# Side-chain swaps in a minibinder against a Rhodococcus DUF4440 protein

A phenylalanine on a loop, followed by a proline and a threonine, marked this site on the target, a DUF4440 domain-containing protein from Rhodococcus. The site also included strands bearing hydrophobic side chains, an arginine and a glutamate.

Target sequence: MTGHPTELDDTGYRTGFLEAERARLVAMADGDLNTLDALIADSALYIHSSGEIDTKREYLAKLATGQFRYATVTADDPHVTALESAIALSYIMHADLIFPTGPRRIHARATAIWRRYDDGIRLELFQSTPMPAER

Starting binder, 75 residues: SAARLVERYFDDPGALANNPEDLRRVSNFAAILDESAERARRSLGGDDARLSIDEFRRARRRADELLDRVALHFV

Here is the predicted structure of the unmutated complex.
Amino acid sequence: MTGHPTELDDTGYRTGFLEAERARLVAMADGDLNTLDALIADSALYIHSSGEIDTKREYLAKLATGQFRYATVTADDPHVTALESAIALSYIMHADLIFPTGPRRIHARATAIWRRYDDGIRLELFQSTPMPAER
Amino acid sequence: SAARLVERYFDDPGALANNPEDLRRVSNFAAILDESAERARRSLGGDDARLSIDEFRRARRRADELLDRVALHFV
């Protein structure tokens, strides 16, 4: 019996991807590079709000220097687009970056593309677009 | 000096985002400027205090403008 498929209707499928994105944001705030390494595909591209593009290795190296850290990273107003064995997740990212002068708050419209691999799900592409400070 | 670093990077925030040593120097400089302005307010009188405070505040705003753009390289 063929399922109408059904990946769009599989709550467990979407829940897995949403939980992975939440885990990624928590790992950012915790400075947990091991979890980030596990969640990000080796082939991933990370496009920052500035337009600068990093490979996975370049992104993790930037975090490992300790020149800043995230205090909090939260997602608001999520939108999900289901794809074949993948999800495009869009949301408003609220990030507080800790500098010696105190937190610098960034609001950005973020898109994360997560893919299913044989041995897990991984972030394949991240891009954010800066938004104005809260009005 | 750290003020020189702010001007060096002002139109190239990506270069600063990718230079951890200089980013630390600029960030520490910005943090110190508030303390310097408050110290000047308490220690100086009249026009001398006002001039010094204005200089520190302008330097802080300049550094903050740079650091706000640098922060976009981390999100």

All structures and binding effects described here, however believable, were predicted and not measured.

Binder helix 3 lay against target Gln67 and the loop from Phe99 to Thr101. Helix 4 paired aspartates with target Arg104, and the binder's last residues made backbone hydrogen bonds to the target. Each variant was compared with the parent sequence, meaning the best design up to that point.

1. F74Y added a hydroxyl to a helix 4 ring that touched target Lys62, Phe68, Leu97 and Phe99. The modelled interface was essentially unchanged, and the parent sequence stayed. Tyr74 kept the hydrophobic contacts and a backbone hydrogen bond to target Tyr70 but lost Lys62, so the hydroxyl apparently offered no net benefit.

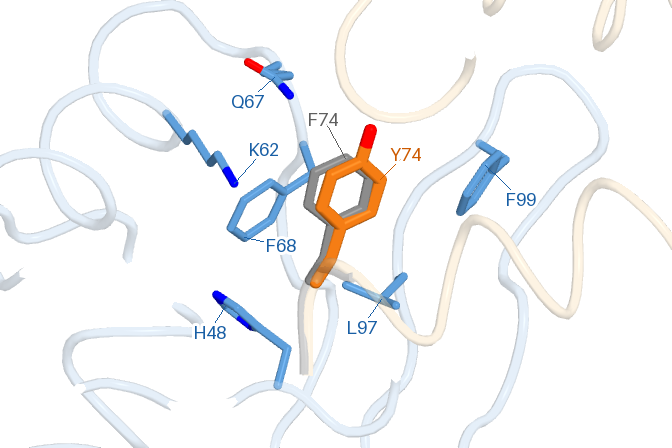
F74Y beside target Lys62, Phe68, Leu97 and Phe99, with the old side chain gray, the new one orange and target residues blue. Only one of the repeated predictions is pictured each time, with dashes for its possible hydrogen bonds; the text follows the consensus of the predictions, so the two can differ.

2. L23A shortened a helix 3 leucine resting on target Gln67 and Phe99, while D64N neutralized a helix 4 aspartate paired with target Arg104. The modelled interface deteriorated, and both swaps were dropped. Ala23 made no lasting contact, and Asn64 replaced the salt bridge with a hydrogen bond. Lost packing, lost charge or both could have been responsible.

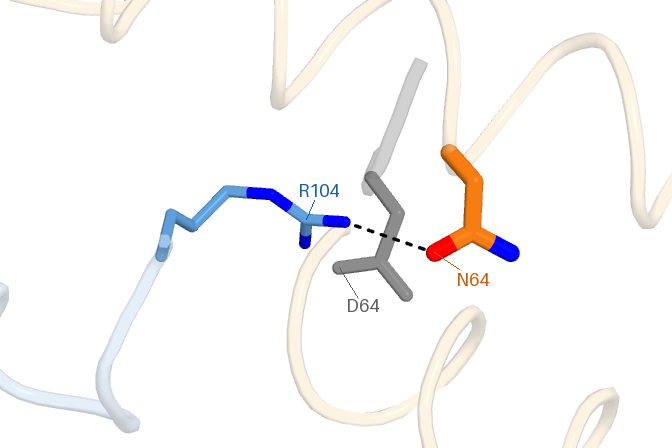
D64N beside target Arg104.

3. D68P and L72V altered helix 4, where Asp68 formed a salt bridge with target Arg104, and Leu72 touched target Ile106 and bonded through its backbone to Ser49 and Ser50. The modelled interface deteriorated sharply, and the variant was discarded. The binder could not be placed reliably, leaving no contacts to interpret. Proline may have disrupted the helix, but neither swap was tested alone.

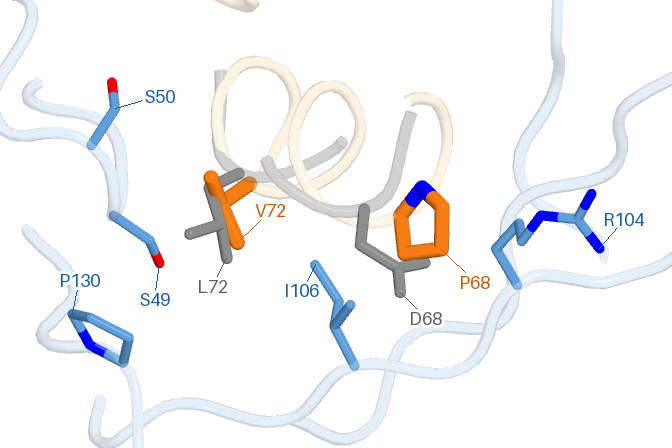
L72V and D68P with target Ser49, Ser50, Arg104 and Ile106.

4. L67Y put an aromatic ring on helix 4, where leucine leaned on target Arg104. The modelled interface held level, so leucine remained. Tyr67 touched target Phe99 and Thr101 instead, probably an even trade.

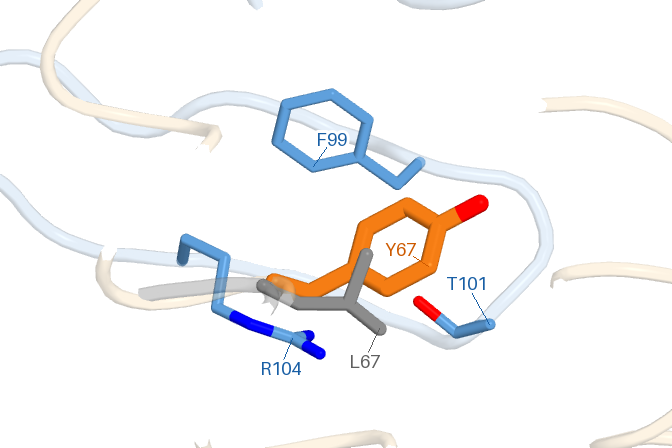
L67Y with target Phe99, Thr101 and Arg104.

5. L23F enlarged the helix 3 leucine that met target Gln67 and Phe99. The modelled interface improved, and this variant became the parent sequence. Phe23 kept those partners and also reached target Pro100, while binder Leu67 gained target Phe99 and binder Val75 gained target Ala95. A broad, flat ring probably covered the loop better, as aromatics often pack well against proline.

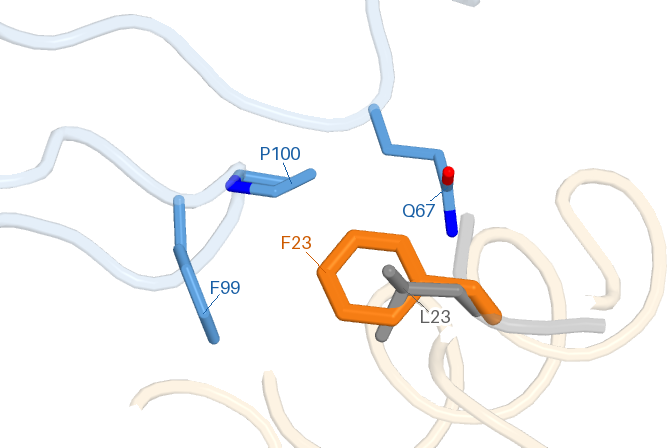
L23F with target Gln67, Phe99 and Pro100.

6. F23S replaced that ring, which spanned target Gln67, Phe99 and Pro100, with a small polar group. A large deterioration of the modelled interface followed, and Phe23 stayed. Ser23 hydrogen-bonded to Gln67 but lost Phe99 and Pro100, and binder Val75 lost backbone bonds to target His48 and Ser49. The new polar contact seemingly could not make up for the missing packing.

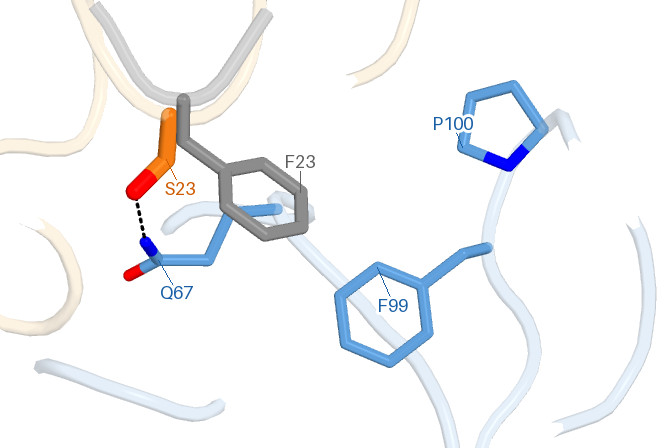
F23S with target Gln67, Phe99 and Pro100.

7. P20T changed a helix 3 proline lying against target Thr65 and Gln67. This made little difference to the modelled interface, and proline was retained. Thr20 exchanged that packing for a hydrogen bond to Gln67, suggesting that these polar neighbours accepted either kind of contact.

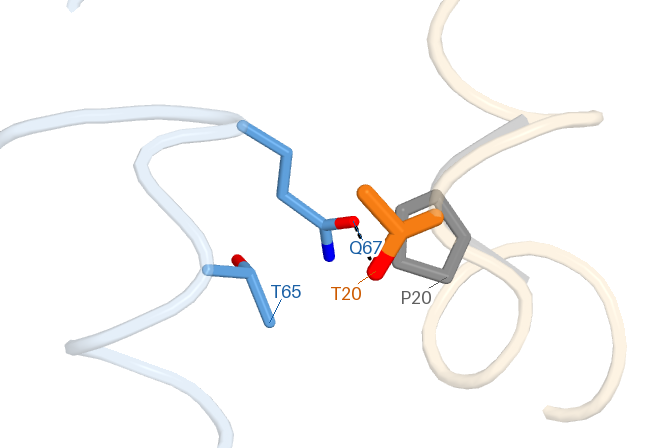
P20T with target Thr65 and Gln67.

8. F74V shrank the binder ring that sat among target Lys62, Phe68, Leu97 and Phe99. The modelled interface was about as good as before, and the parent sequence stood. Val74 kept the same partners and the backbone bond to target Tyr70, so an aromatic ring appeared unnecessary here.

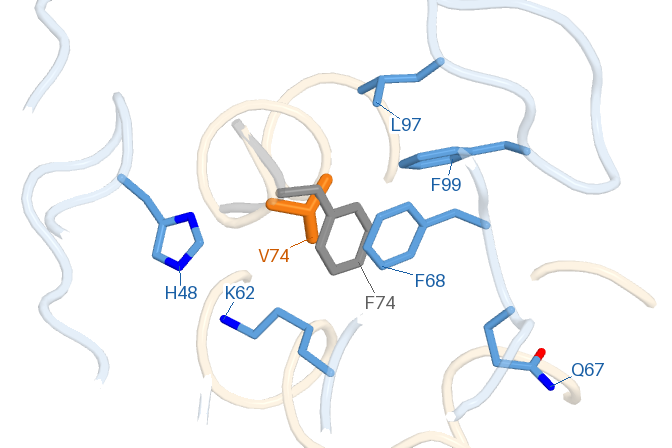
F74V with target Lys62, Phe68, Leu97 and Phe99.

9. F23W enlarged the ring on target Gln67, Phe99 and Pro100, and D64E lengthened the acid paired with target Arg104. The modelled interface deteriorated greatly, and neither was kept. Glu64 preserved the salt bridge, but Trp23 touched only Phe99, and binder Asn18 lost its hydrogen bond to target Glu52. Tryptophan's bulk may have shifted the binder, although the longer acid could also have contributed.

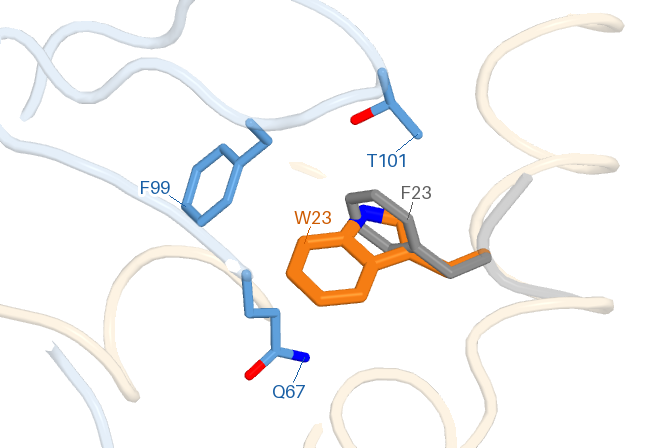
F23W with target Gln67, Phe99 and Thr101, the old binder overlaid on the new pose.

10. F23V placed a short, branched side chain where the ring contacted target Gln67, Phe99 and Pro100. The modelled interface deteriorated markedly, leaving the parent sequence in place. Val23 reached only Phe99, and binder Ala17 lost its backbone bond to Gln67. Hydrophobic character without reach seemed insufficient.

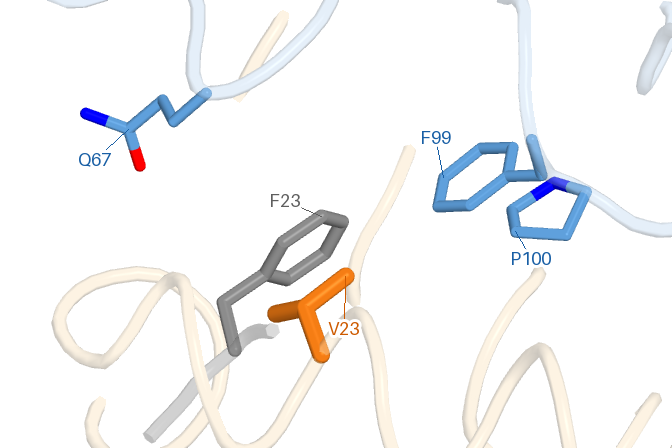
F23V with target Gln67, Phe99 and Pro100.

11. F29Y added a hydroxyl to a helix 3 residue that had no persistent contact with the target. The modelled interface improved, and Tyr29 entered the parent sequence. It made no stable target contact either, so the contacts did not explain the gain.

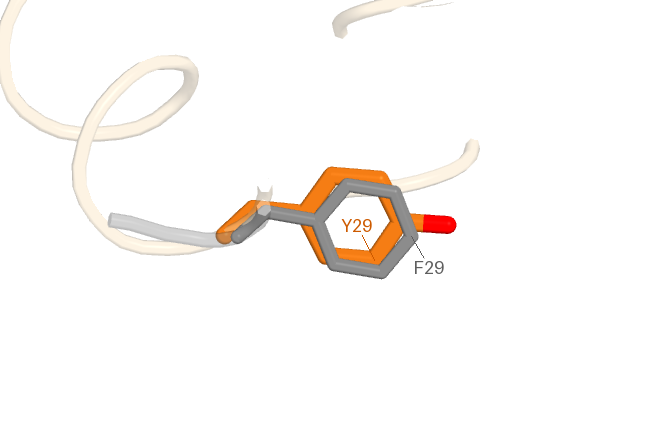
F29Y, with no target residue near enough to draw.

12. D64W replaced an aspartate paired with target Arg104, and H73E replaced a helix 4 histidine hydrogen-bonded to target Ser50 and Glu52. The modelled interface deteriorated severely, and the pair was set aside. Trp64 lay against target Thr101 and Arg104 without a salt bridge. Glu73 kept the Ser50 bond but lost the one to Glu52, now a neighbour of like charge. Lost attraction and new repulsion were both plausible causes.

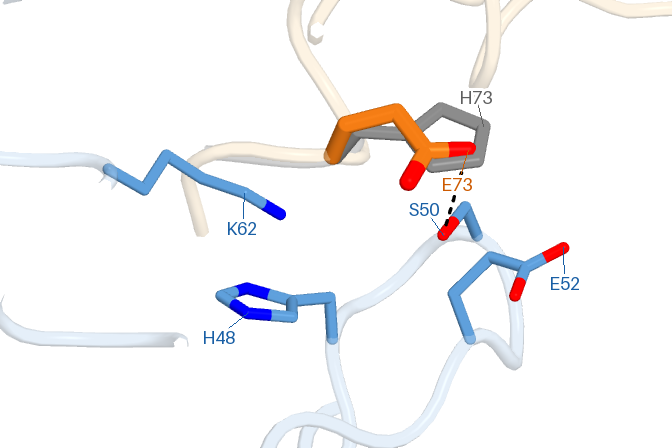
H73E with target His48, Ser50, Glu52 and Lys62.

13. R60F removed a helix 4 arginine that, in this parent sequence, sat near the similarly charged target Arg104. The modelled interface deteriorated, so arginine stayed. Phe60 found no regular partner on the target. The contacts gave no clear reason, though a hydrophobic ring may have been poorly suited to a spot without packing partners.

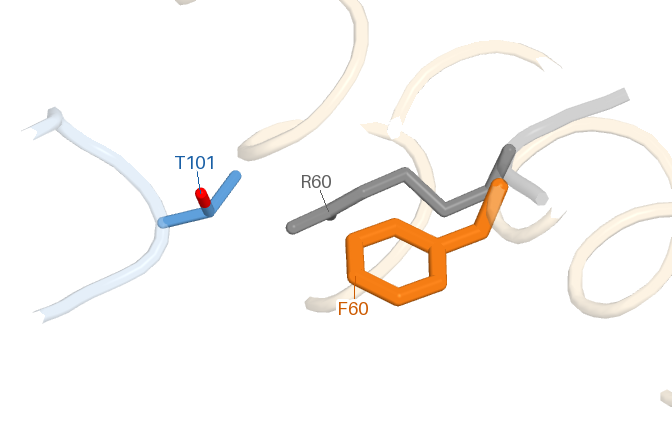
R60F with target Thr101.

14. F23L restored the original leucine in place of the ring on target Gln67, Phe99 and Pro100. The modelled interface deteriorated steeply, and Phe23 was kept. Leu23 only grazed Gln67, and the contacts that binder Leu67 and Val75 had gained in variant 5 disappeared. This supported the idea that the ring helped seat other parts of the binder.

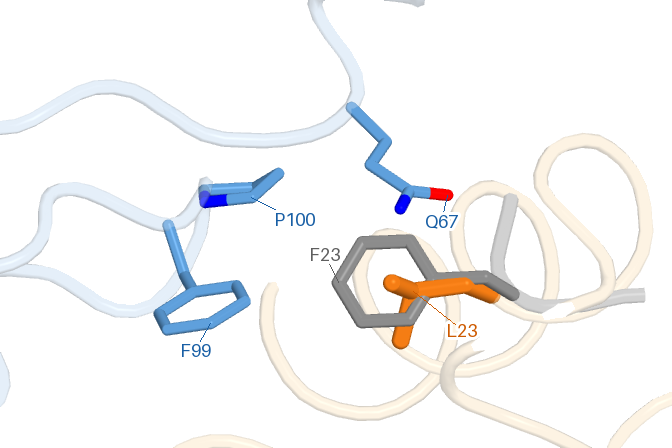
F23L with target Gln67, Phe99 and Pro100.

15. A31L in helix 3 and L51G in helix 4 changed residues that had no consistent target contact in this parent sequence. The modelled interface improved, and both were carried forward. Leu31 reached target Thr101, while Gly51 remained out of contact. Added packing on the loop was a plausible reason, but the effects of the swaps were not separated.

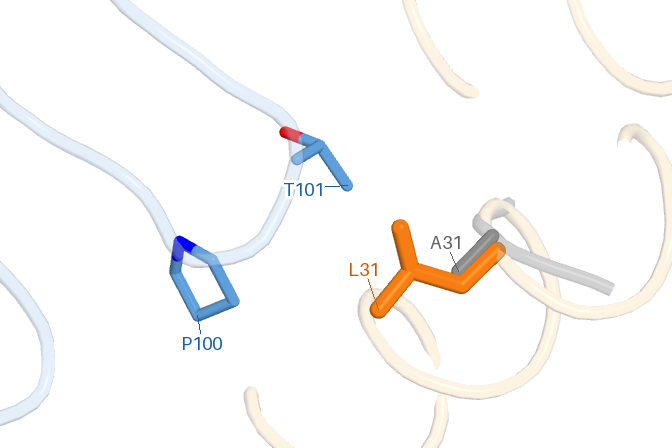
A31L with target Pro100 and Thr101.

16. A71G removed a helix 4 methyl touching target Phe99, and L72Q put a polar group where leucine met target Ser49, Ser50 and Ile106. With these swaps the modelled interface deteriorated, and neither was adopted. Gly71 only brushed the target, while Gln72 added hydrogen bonding to Ser49 but lost Ile106. Reduced hydrophobic packing, or glycine's flexibility, may have outweighed the polar gain.

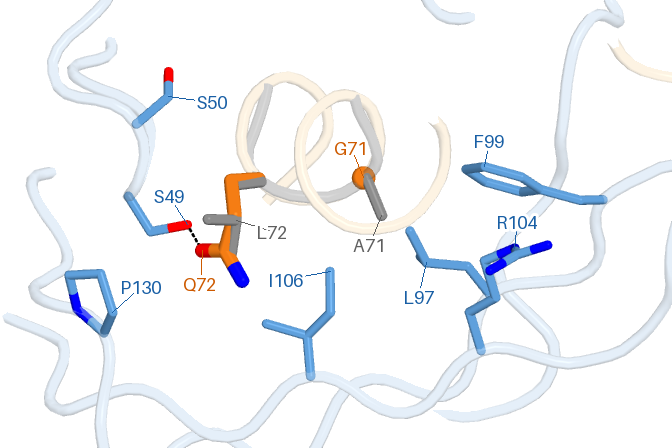
L72Q and A71G with target Ser49, Ser50, Phe99 and Ile106.

17. L67E introduced an acid where the binder's leucine touched target Phe99, Thr101 and Arg104. The modelled interface stayed much the same, and leucine was retained. Glu67 kept those contacts, adding a hydrogen bond to Thr101 and a salt bridge with Arg104. However, binder Phe23 lost target Pro100, and binder Arg60 lost a bond to the Thr101 backbone. These losses, or the cost of stripping water from a charge, may have cancelled the gains.

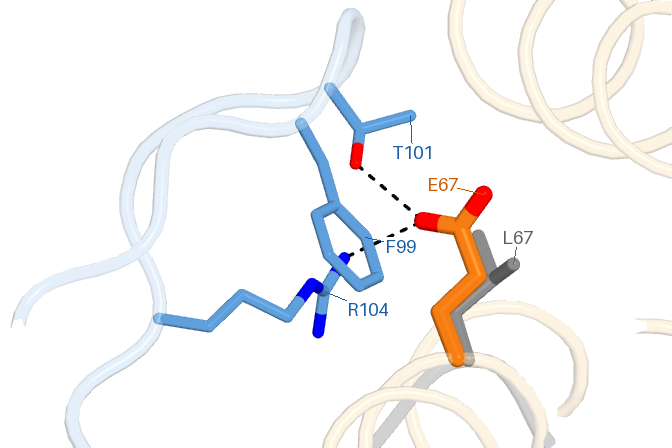
L67E with target Phe99, Thr101 and Arg104.

18. A71V enlarged the binder alanine resting on target Phe99. No appreciable change in the modelled interface resulted, and alanine stayed. Val71 also reached target Leu97, while binder Val75 exchanged target Ala95 for Met93. There seemed to be room for extra bulk but little reward for it.

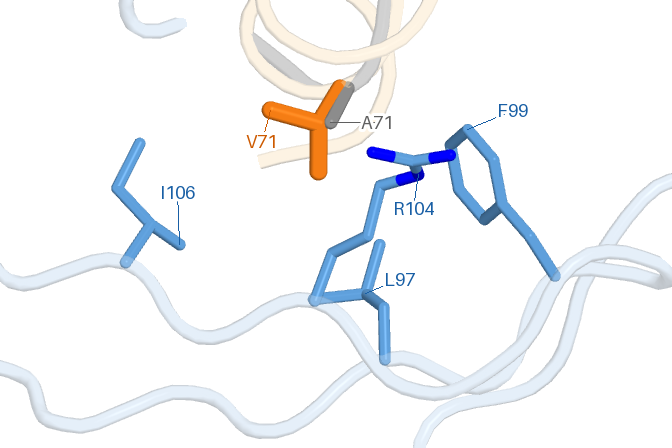
A71V with target Leu97, Phe99, Arg104 and Ile106.

The best design overall was variant 15, carrying L23F, F29Y, A31L and L51G. Its modelled interface was greatly improved over the starting one and was predicted with confidence.

Final sequence: SAARLVERYFDDPGALANNPEDFRRVSNYALILDESAERARRSLGGDDARGSIDEFRRARRRADELLDRVALHFV

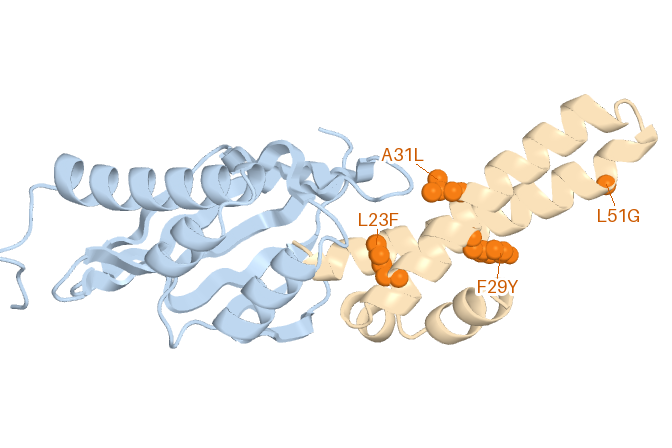
The whole final complex, with the target pale blue, the binder pale orange and side chains that differ from the start as orange spheres.

Against this target, the predictions most clearly favored phenylalanine at binder position 23, spanning target Gln67, Phe99 and Pro100. Serine, valine and leucine were much poorer replacements, and alanine and tryptophan appeared only in paired swaps that deteriorated. The predictions also favored binder Tyr29, for unexplained reasons, and Leu31 against target Thr101 when introduced together with binder Gly51.

On helix 4, the favored design kept Asp64 and Asp68 facing target Arg104, His73 bonded to target Ser50 and Glu52, and arginine at position 60. Binder residues 72 to 75 supplied backbone hydrogen bonds, while hydrophobic side chains at 71, 72, 74 and 75 covered target Leu97, Phe99 and Ile106. The binder tolerated threonine at 20, tyrosine or glutamate at 67, valine at 71, and tyrosine or valine at 74, all without gain.

Paired swaps argued, less directly, against removing the binder's charge at 64, placing an acid beside target Glu52, putting proline at binder position 68, or stripping hydrophobic packing from 71 and 72. Overall, the predictions favored well-fitted packing on the target loop with the existing charge pairs preserved, and extra hydrogen bonds alone brought no improvement.